Scientist: The target is a bacterial DUF3990 domain-containing protein, possibly just one domain of it. Its site spans helices and loops, mixing charged side chains with hydrophobic ones. The binder is a 77-residue helical minibinder.

Target: MTLYHGSNIKVNSPKLLKTQRSLDFGKGFYTTSDFEQARKWAERTARIRESGEGVVSCYEFPDSAFESLSVLRFEKADAAWLEYVTKNRRGNETVSDYDLVVGPVANDQTFPTILLYLDGYIDAQSAIRQLLPQKLKDQYTFKTEKSLSLLRFVEGRKI

Starting binder: GYKARAREFKEIRRWLAAKNREYRSSGLPVQDLGVTQEDFARYDELFAEFSEELDSLEEQREAAQAFALYRAFQAAQ

Backbone model:
């Protein structure tokens, strides 16, 4: 399958950085199967770093790689996904038992619900009712060097 | 430019968070707090641009408070 990473630079050889921010799926190398999602990431990163116009790095990831990896997969933005995302955003990221985490990526339409839940303004049932109807893009977060070794760089596309 | 809008987002986020605390402590109707639809429209626009930069628990808490007030304002319309 083809996976994309959006940044201000081309990333030929992805690495796990100790200084990396903990996002929705914790620390790791973030990719998506959706080119437009990666393009948005590239534009944002270029603006924040005040550098470049953005680059989408394209990779091949063999489907057989899932058989050799420990994978945590969320099919929807459900209770399990919400608990994992909020735990990571509270800075309570656990040591990863997984090579790869796959699931929905929050966006500007769903993040207000997550924020209200995090600060206790709505309960989990209310949050899930608001989140489940949303059609979210997938993200593939690489947590280990083993999983990164299975990404084959193809090209960088300037955006 | 971008830095000015980022500062504006921080300022309006904090202002609305303070208004939410006033709303919840005072018993006043949300309409009496000096907030307008225009304030929330601007907040929503800036949130769409900058939401992925809310990295700290304090910033996320401020955003939650602002949205809590926004939801109360919408319900009062």
């Amino acid at each position: 399958m083809t996976l994309y990473h959006g940044s201000n630079i081309k990333v030929n050889s992805p690495k796990l950085l100790k200084t990396q921010r903990s996002l929705d799926f914790g620390k790791g190398f973030y990719t998506t199967s959706d080119f437009e999602q990666a393009r948005k990431w590239a534009e944002r990163t270029a603006r924040i770093r005040e550098s470049g116009e953005g680059v989408v790095s394209c990779y091949e990831f063999p489907d057989s790689a899932f058989e050799s990896l420990s994978v945590l997969r969320f099919e929807k933005a459900d209770a399990a996904w919400l608990e994992y995302v909020t735990k990571n955003r509270r800075g309570n990221e656990t040591v990863s038992d997984y090579d790869l985490v796959v699931g929905p990526v929050a966006n500007d339409q769903t993040f207000p619900t997550i924020l209200l839940y995090l600060d206790g303004y709505i309960d989990a049932q209310s949050a899930i009712r608001q989140l489940l109807p949303q059609k979210l893009k997938d993200q593939y977060t690489f947590k280990t060097e083993k999983s990164l070794s299975l990404l084959r760089f193809v090209e960088g596309r300037k955006i | 430019g971008y830095k000015a809008r980022a500062r504006e987002f921080k300022e309006i986020r904090r202002w609305l968070a303070a208004k939410n605390r006033e709303y919840r402590s005072s018993g006043l109707p949300v309409q009496d707090l000096g907030v307008t639809q225009e304030d929330f429209a601007r907040y929503d626009e800036l949130f769409a641009e900058f939401s992925e930069e809310l990295d700290s628990l304090e910033e996320q808490r401020e955003a939650a408070q602002a949205f809590a007030l926004y939801r109360a304002f919408q319900a009062a319309q």

Colleague: Every complex here is a model, so the structures and binding outcomes are predictions, not measurements.

Scientist: What does A68M do? The binder's A68, in helix 3, rests against target Y121.

Colleague: The mutant is a far poorer predicted binder. Methionine reaches target L116 as well as Y121, but binder R24 loses touch with Y121. The longer side chain may disturb a close fit around that ring. The starting sequence remains the working design.

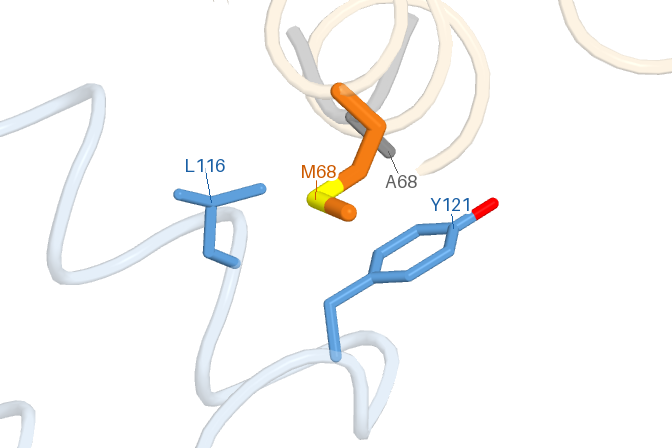
A68M beside target L116 and Y121, with the old side chain gray, the new one orange and target residues blue. Here and below, any dashes link polar atoms that lie close in one sampled model; the text goes by what most predictions agree on, which may be fewer bonds.

Scientist: And A64L, a turn earlier? That alanine touches target L115, D119 and Y121.

Colleague: It makes a far poorer predicted binder, with no reliable placement on the target. There are no new contacts to interpret, but leucine is plausibly too large where helix 3 lies so close to the target. Alanine stays.

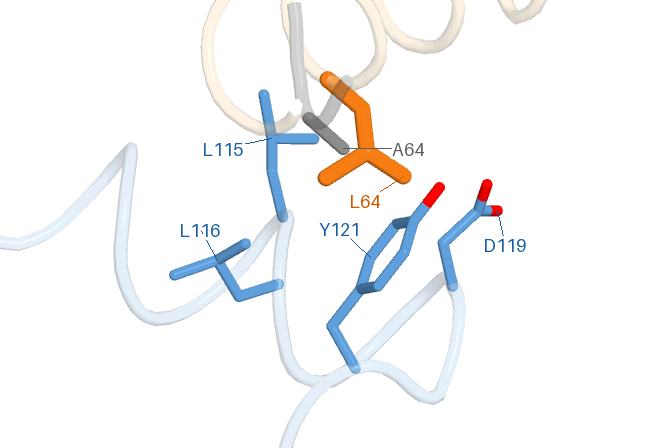
A64L with target L115, L116, D119 and Y121.

Scientist: In helix 1, binder Y2 leans on target R47. What about Y2F?

Colleague: That gives a better predicted binder and becomes the working design. Phenylalanine touches target I48 as well as R47, and binder E49 gains a salt bridge to R47. These small adjustments may help, though they don't establish a need for phenylalanine.

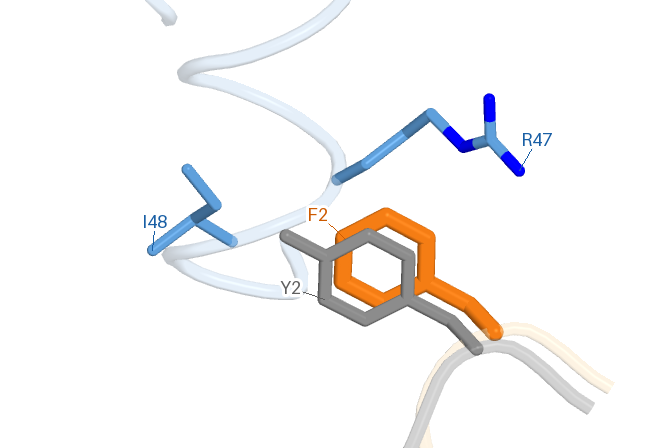
Y2F next to target R47 and I48.

Scientist: F67Y adds a hydroxyl to a helix 3 ring that lies against target P112 and L116.

Colleague: The mutant is a comparable predicted binder, so F67 stays. Tyrosine keeps the same partners, suggesting that the hydroxyl neither helps nor hinders this hydrophobic contact.

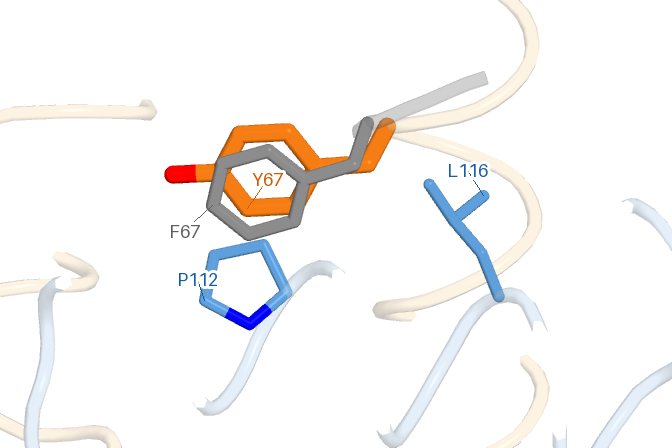
F67Y against target P112 and L116.

Scientist: How about S51Y in helix 2, where the serine touches target F111?

Colleague: A better predicted binder results, and Y51 joins the working design. The tyrosine spreads over target N107, D108 and F111, although binder E49 loses its bridge to target R47. A large ring with a polar tip probably suits this partly polar, partly aromatic surface.

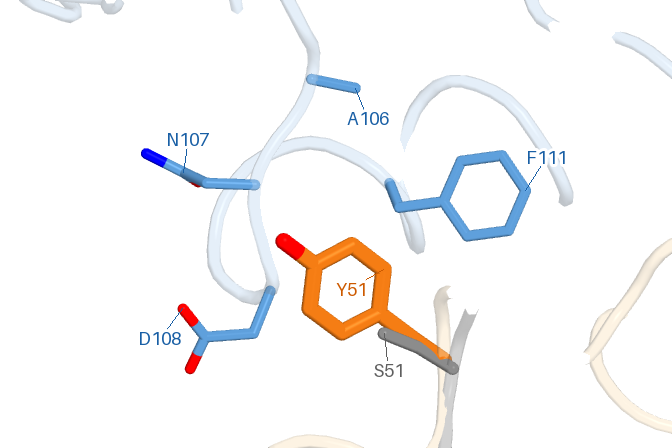
S51Y with target A106, N107, D108 and F111.

Scientist: Binder E53, at the end of helix 2, contacts target R44 and I48. Does E53D matter?

Colleague: As a predicted binder it is about equal, and E53 is kept. Aspartate forms a salt bridge with R44 and still touches I48, so either acid seems to fit.

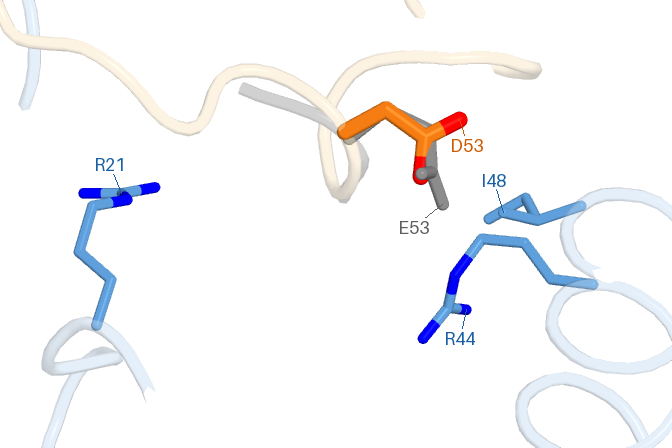
E53D near target R21, R44 and I48.

Scientist: What about L54I with A64K? The binder's loop residue L54 touches target F111 and hydrogen-bonds through its backbone to R89, while A64 sits against target L115, D119 and Y121.

Colleague: Together they make a far poorer predicted binder, whose position on the target is uncertain. Neither is kept. Crowding by lysine would agree with A64L, despite the acidic D119 nearby, but the isoleucine could also contribute.

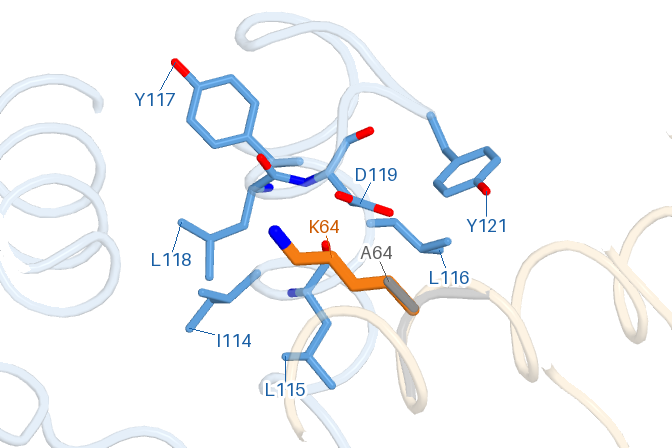
A64K laid onto the working design's pose, among target residues including L115, D119 and Y121.

Scientist: F2Y restores the original tyrosine, where binder F2 now touches target R47 and I48. What happens?

Colleague: It is neither a better nor a poorer predicted binder, so F2 remains. This time tyrosine reaches both residues too. The earlier advantage of phenylalanine may depend on the rest of the design, and the contacts don't explain why.

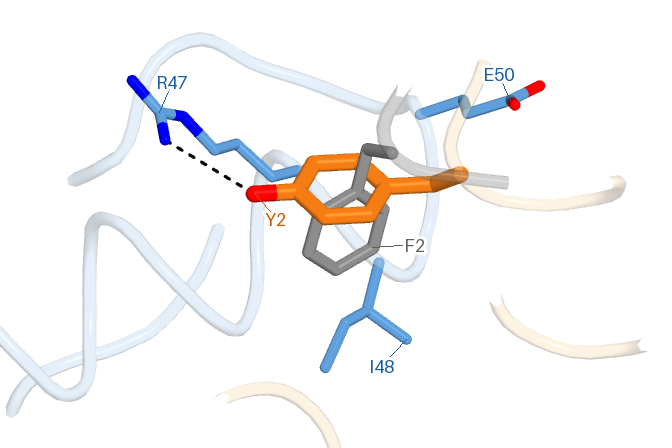
F2Y beside target R47, I48 and E50.

Scientist: Binder R71, in helix 3, touches target L116 and hydrogen-bonds to Q130. What does R71A do?

Colleague: It leaves an equally good predicted binder, even though alanine makes no consistent contact with the target. The arginine's interactions appear dispensable, perhaps because an exposed hydrogen bond competes with water. The working design still keeps R71.

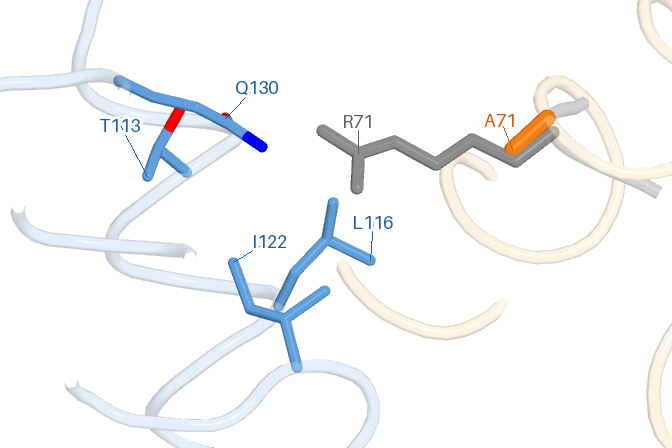
R71A with target L116, I122 and Q130.

Scientist: And A48F? This helix 2 alanine sits against target D108.

Colleague: The mutant is a poorer predicted binder and is dropped. Phenylalanine finds no partner beyond D108. A bulky nonpolar ring may shield that carboxylate from water while offering nothing in return.

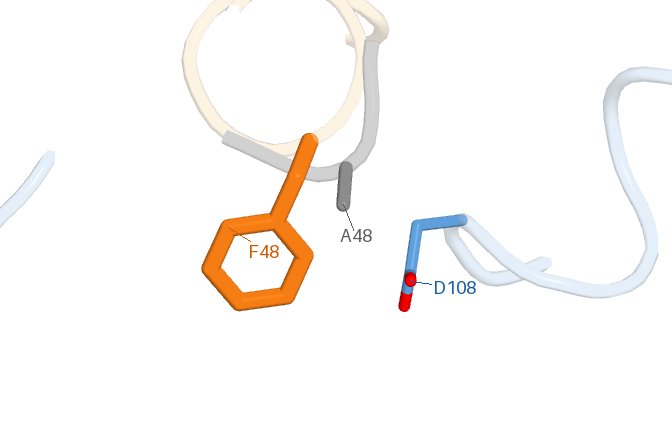
A48F next to target D108.

Scientist: Take D44R with Q60L. Binder D44, in helix 2, has no regular target contact, and Q60, in helix 3, touches target R89 and L115.

Colleague: The pair yields a better predicted binder, and both enter the working design. Leucine adds target F111 to those contacts, while the new arginine still has no regular partner. Binder Y51 also gains a hydrogen bond to the backbone of target D108. Better hydrophobic packing by leucine is plausible, but the charge reversal could matter too, so neither can take the credit alone.

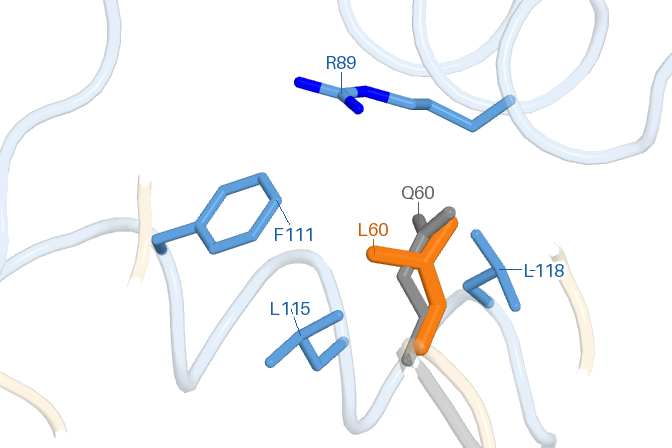
Q60L among target R89, F111, L115 and L118.

Scientist: Binder E52, in helix 2, lies along target R44 and forms a salt bridge with it, while its backbone hydrogen-bonds to target R21. What about E52I?

Colleague: That is a poorer predicted binder, so E52 stays. Isoleucine keeps the backbone bond and touches target W41 and R44, but it cannot form a salt bridge, and binder E53 loses its own to R44. Hydrophobic contact apparently doesn't replace charge pairing here.

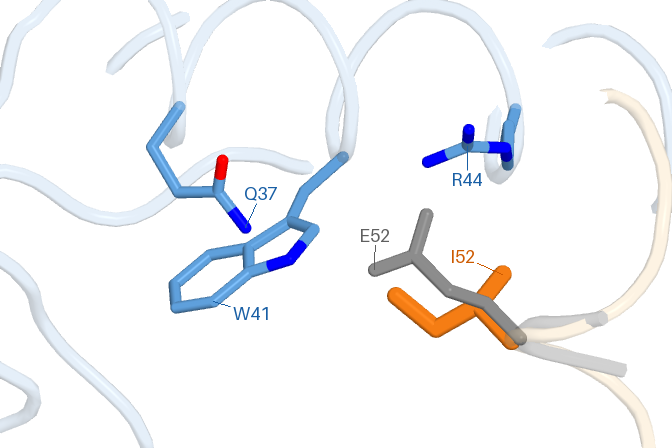
E52I near target Q37, W41 and R44.

Scientist: F2E and N20H both fall in helix 1. F2 touches target R47 and I48, and N20 hydrogen-bonds to target Y121.

Colleague: Combined, they give a poorer predicted binder and are set aside. Glutamate forms a salt bridge with R47 but leaves I48. Histidine touches Y121 without the hydrogen bond, and binder R24 loses contact with that ring. Either mutation could be responsible.

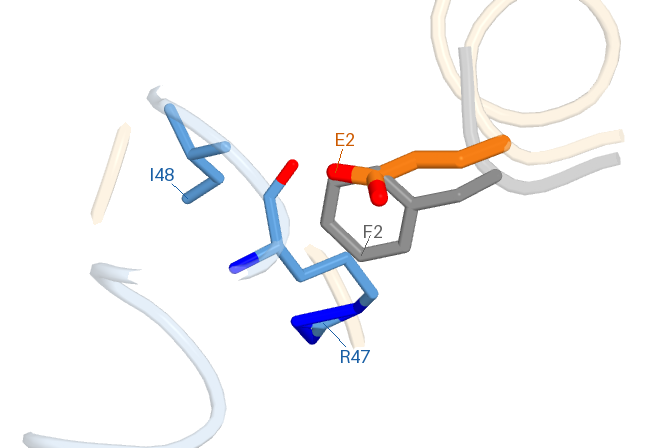
F2E with target R47 and I48.

Scientist: What if F2A removes the ring that lies against target R47 and I48?

Colleague: The result is a similar predicted binder, and F2 is retained. Alanine touches target I48 and E50, with a backbone hydrogen bond to the latter, while binder F50 comes into contact with I48. This region seems able to rearrange and manage without a ring at position 2.

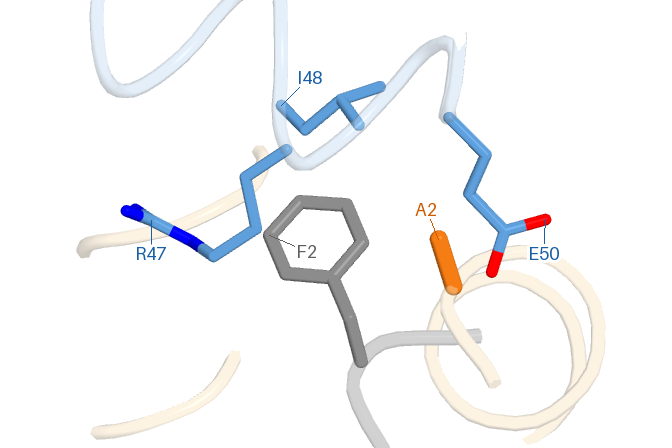
F2A beside target R47, I48 and E50.

Scientist: And F2Y with L60Y? F2 has those same partners, and binder L60 touches target R89, F111 and L115.

Colleague: This mutant is on a par with the working design as a predicted binder, so neither mutation is adopted. Y2 keeps its predecessor's contacts. Y60 trades target F111 for L118 and hydrogen-bonds to R89. Since F2Y alone made little difference earlier, position 60 probably tolerates an aromatic ring.

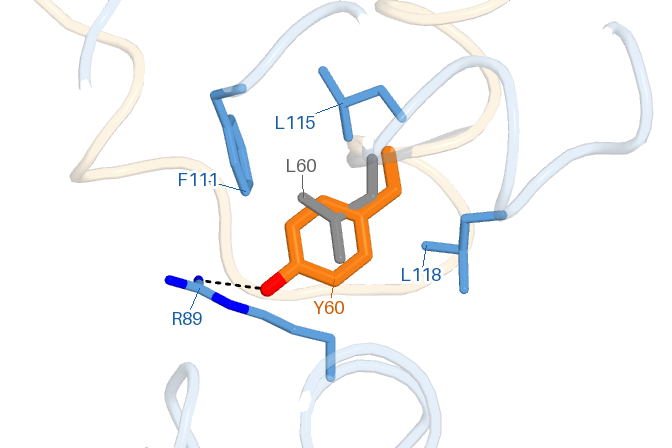
L60Y among target R89, F111, L115 and L118.

Scientist: Binder Y51 covers target N107, D108 and F111 and hydrogen-bonds to the D108 backbone. How does Y51T fare?

Colleague: Threonine makes it a poorer predicted binder, and Y51 stays. It still touches D108 and F111, but the N107 contact and the hydrogen bond are gone. Like the original serine, it is probably too short to span this patch.

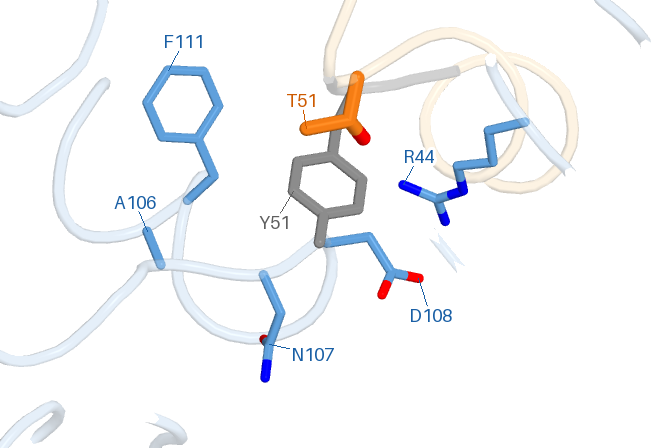
Y51T with target residues including N107, D108 and F111.

Scientist: D55E lengthens an acid in the binder's loop that rests on target R21 and forms a salt bridge with it.

Colleague: The mutant is much the same as a predicted binder, so D55 remains. Glutamate preserves both interactions, suggesting that the flexible arginine accommodates either length.

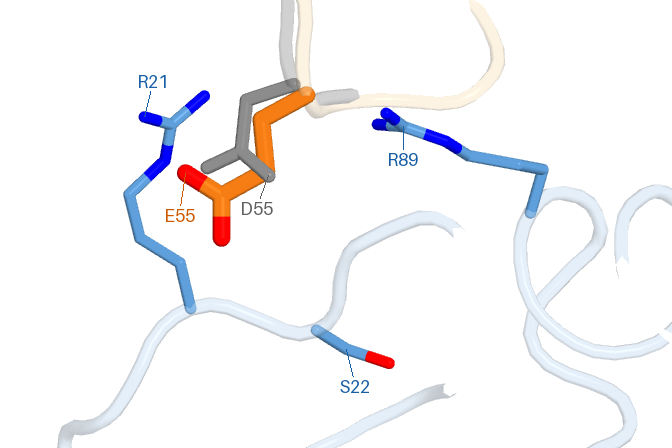
D55E near target R21, S22 and R89.

Scientist: What about E52K with F67L? E52 pairs with target R44 and bonds through its backbone to R21, and F67 lies against target P112 and L116.

Colleague: They produce a poorer predicted binder, and neither is kept. Lysine touches target W41 and R44 but loses the salt bridge and backbone bond. Leucine keeps P112 and L116 and adds L115. A positive charge beside R44 is a reasonable suspect, given E52I, but the leucine's share is unknown.

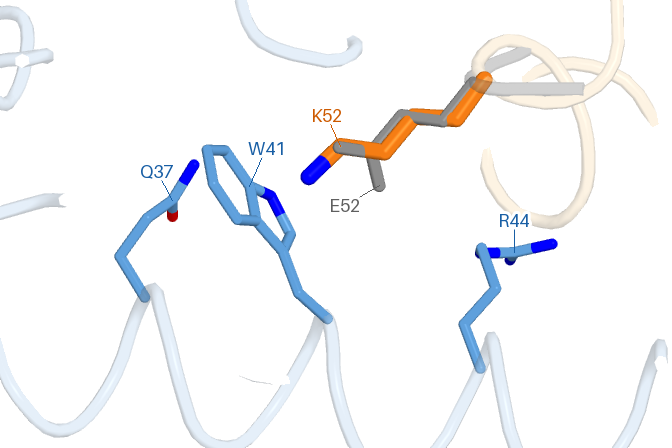
E52K near target Q37, W41 and R44.

Scientist: And N20W, where the helix 1 asparagine hydrogen-bonds to target Y121?

Colleague: It is a poorer predicted binder, so N20 stays. Tryptophan both hydrogen-bonds to Y121 and lies against it, but binder R24 and Q65 lose their contacts with that ring. Its bulk may displace these neighbors, and histidine at this position also came with a loss of the R24 contact.

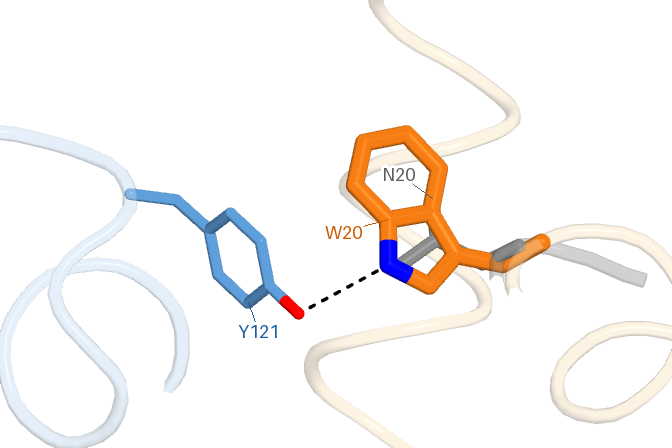
N20W against target Y121.

Scientist: Which design is best overall?

Colleague: The one carrying Y2F, D44R, S51Y and Q60L. It is a far better predicted binder than the start, and its interface is modeled with confidence.

Final binder: GFKARAREFKEIRRWLAAKNREYRSSGLPVQDLGVTQEDFARYRELFAEFYEELDSLEELREAAQAFALYRAFQAAQ

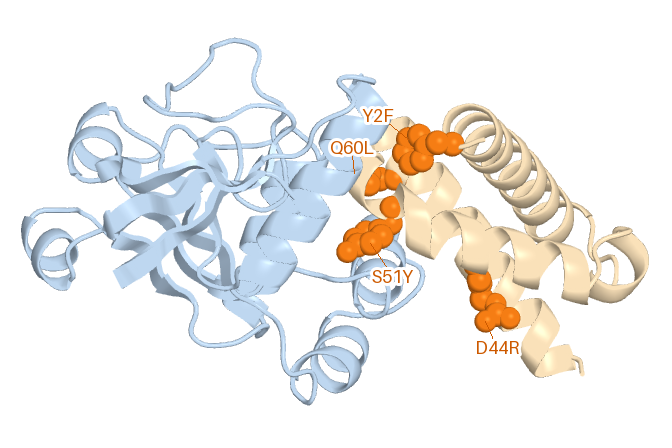
The final complex, with the target pale blue, the binder pale orange and side chains that differ from the start as orange spheres.

Scientist: So what does this target want from a binder?

Colleague: The predictions favor hydrophobic side chains over target F111, P112, L115 and L116, supplied here by binder F47, L60 and F67. Tyrosine appears acceptable at 60 and 67, and the benefit of L60 remains entangled with D44R. At binder position 51, they favor tyrosine over small polar residues, reaching across to target N107 and D108.

They also favor acids facing the target's arginines, especially binder E52 against target R44. Aspartate or glutamate serves at binder positions 53 and 55. Position 2 accepts an aromatic ring or alanine, and 71 can do without its arginine.

What they disfavor is removing the acid at 52 or adding bulk where the fit looks close. Keep alanine at binder position 48, beside target D108, and a compact polar residue such as asparagine at 20. Above all, the predictions favor keeping binder positions 64 and 68 small, where helix 3 lies against target L115, D119 and Y121.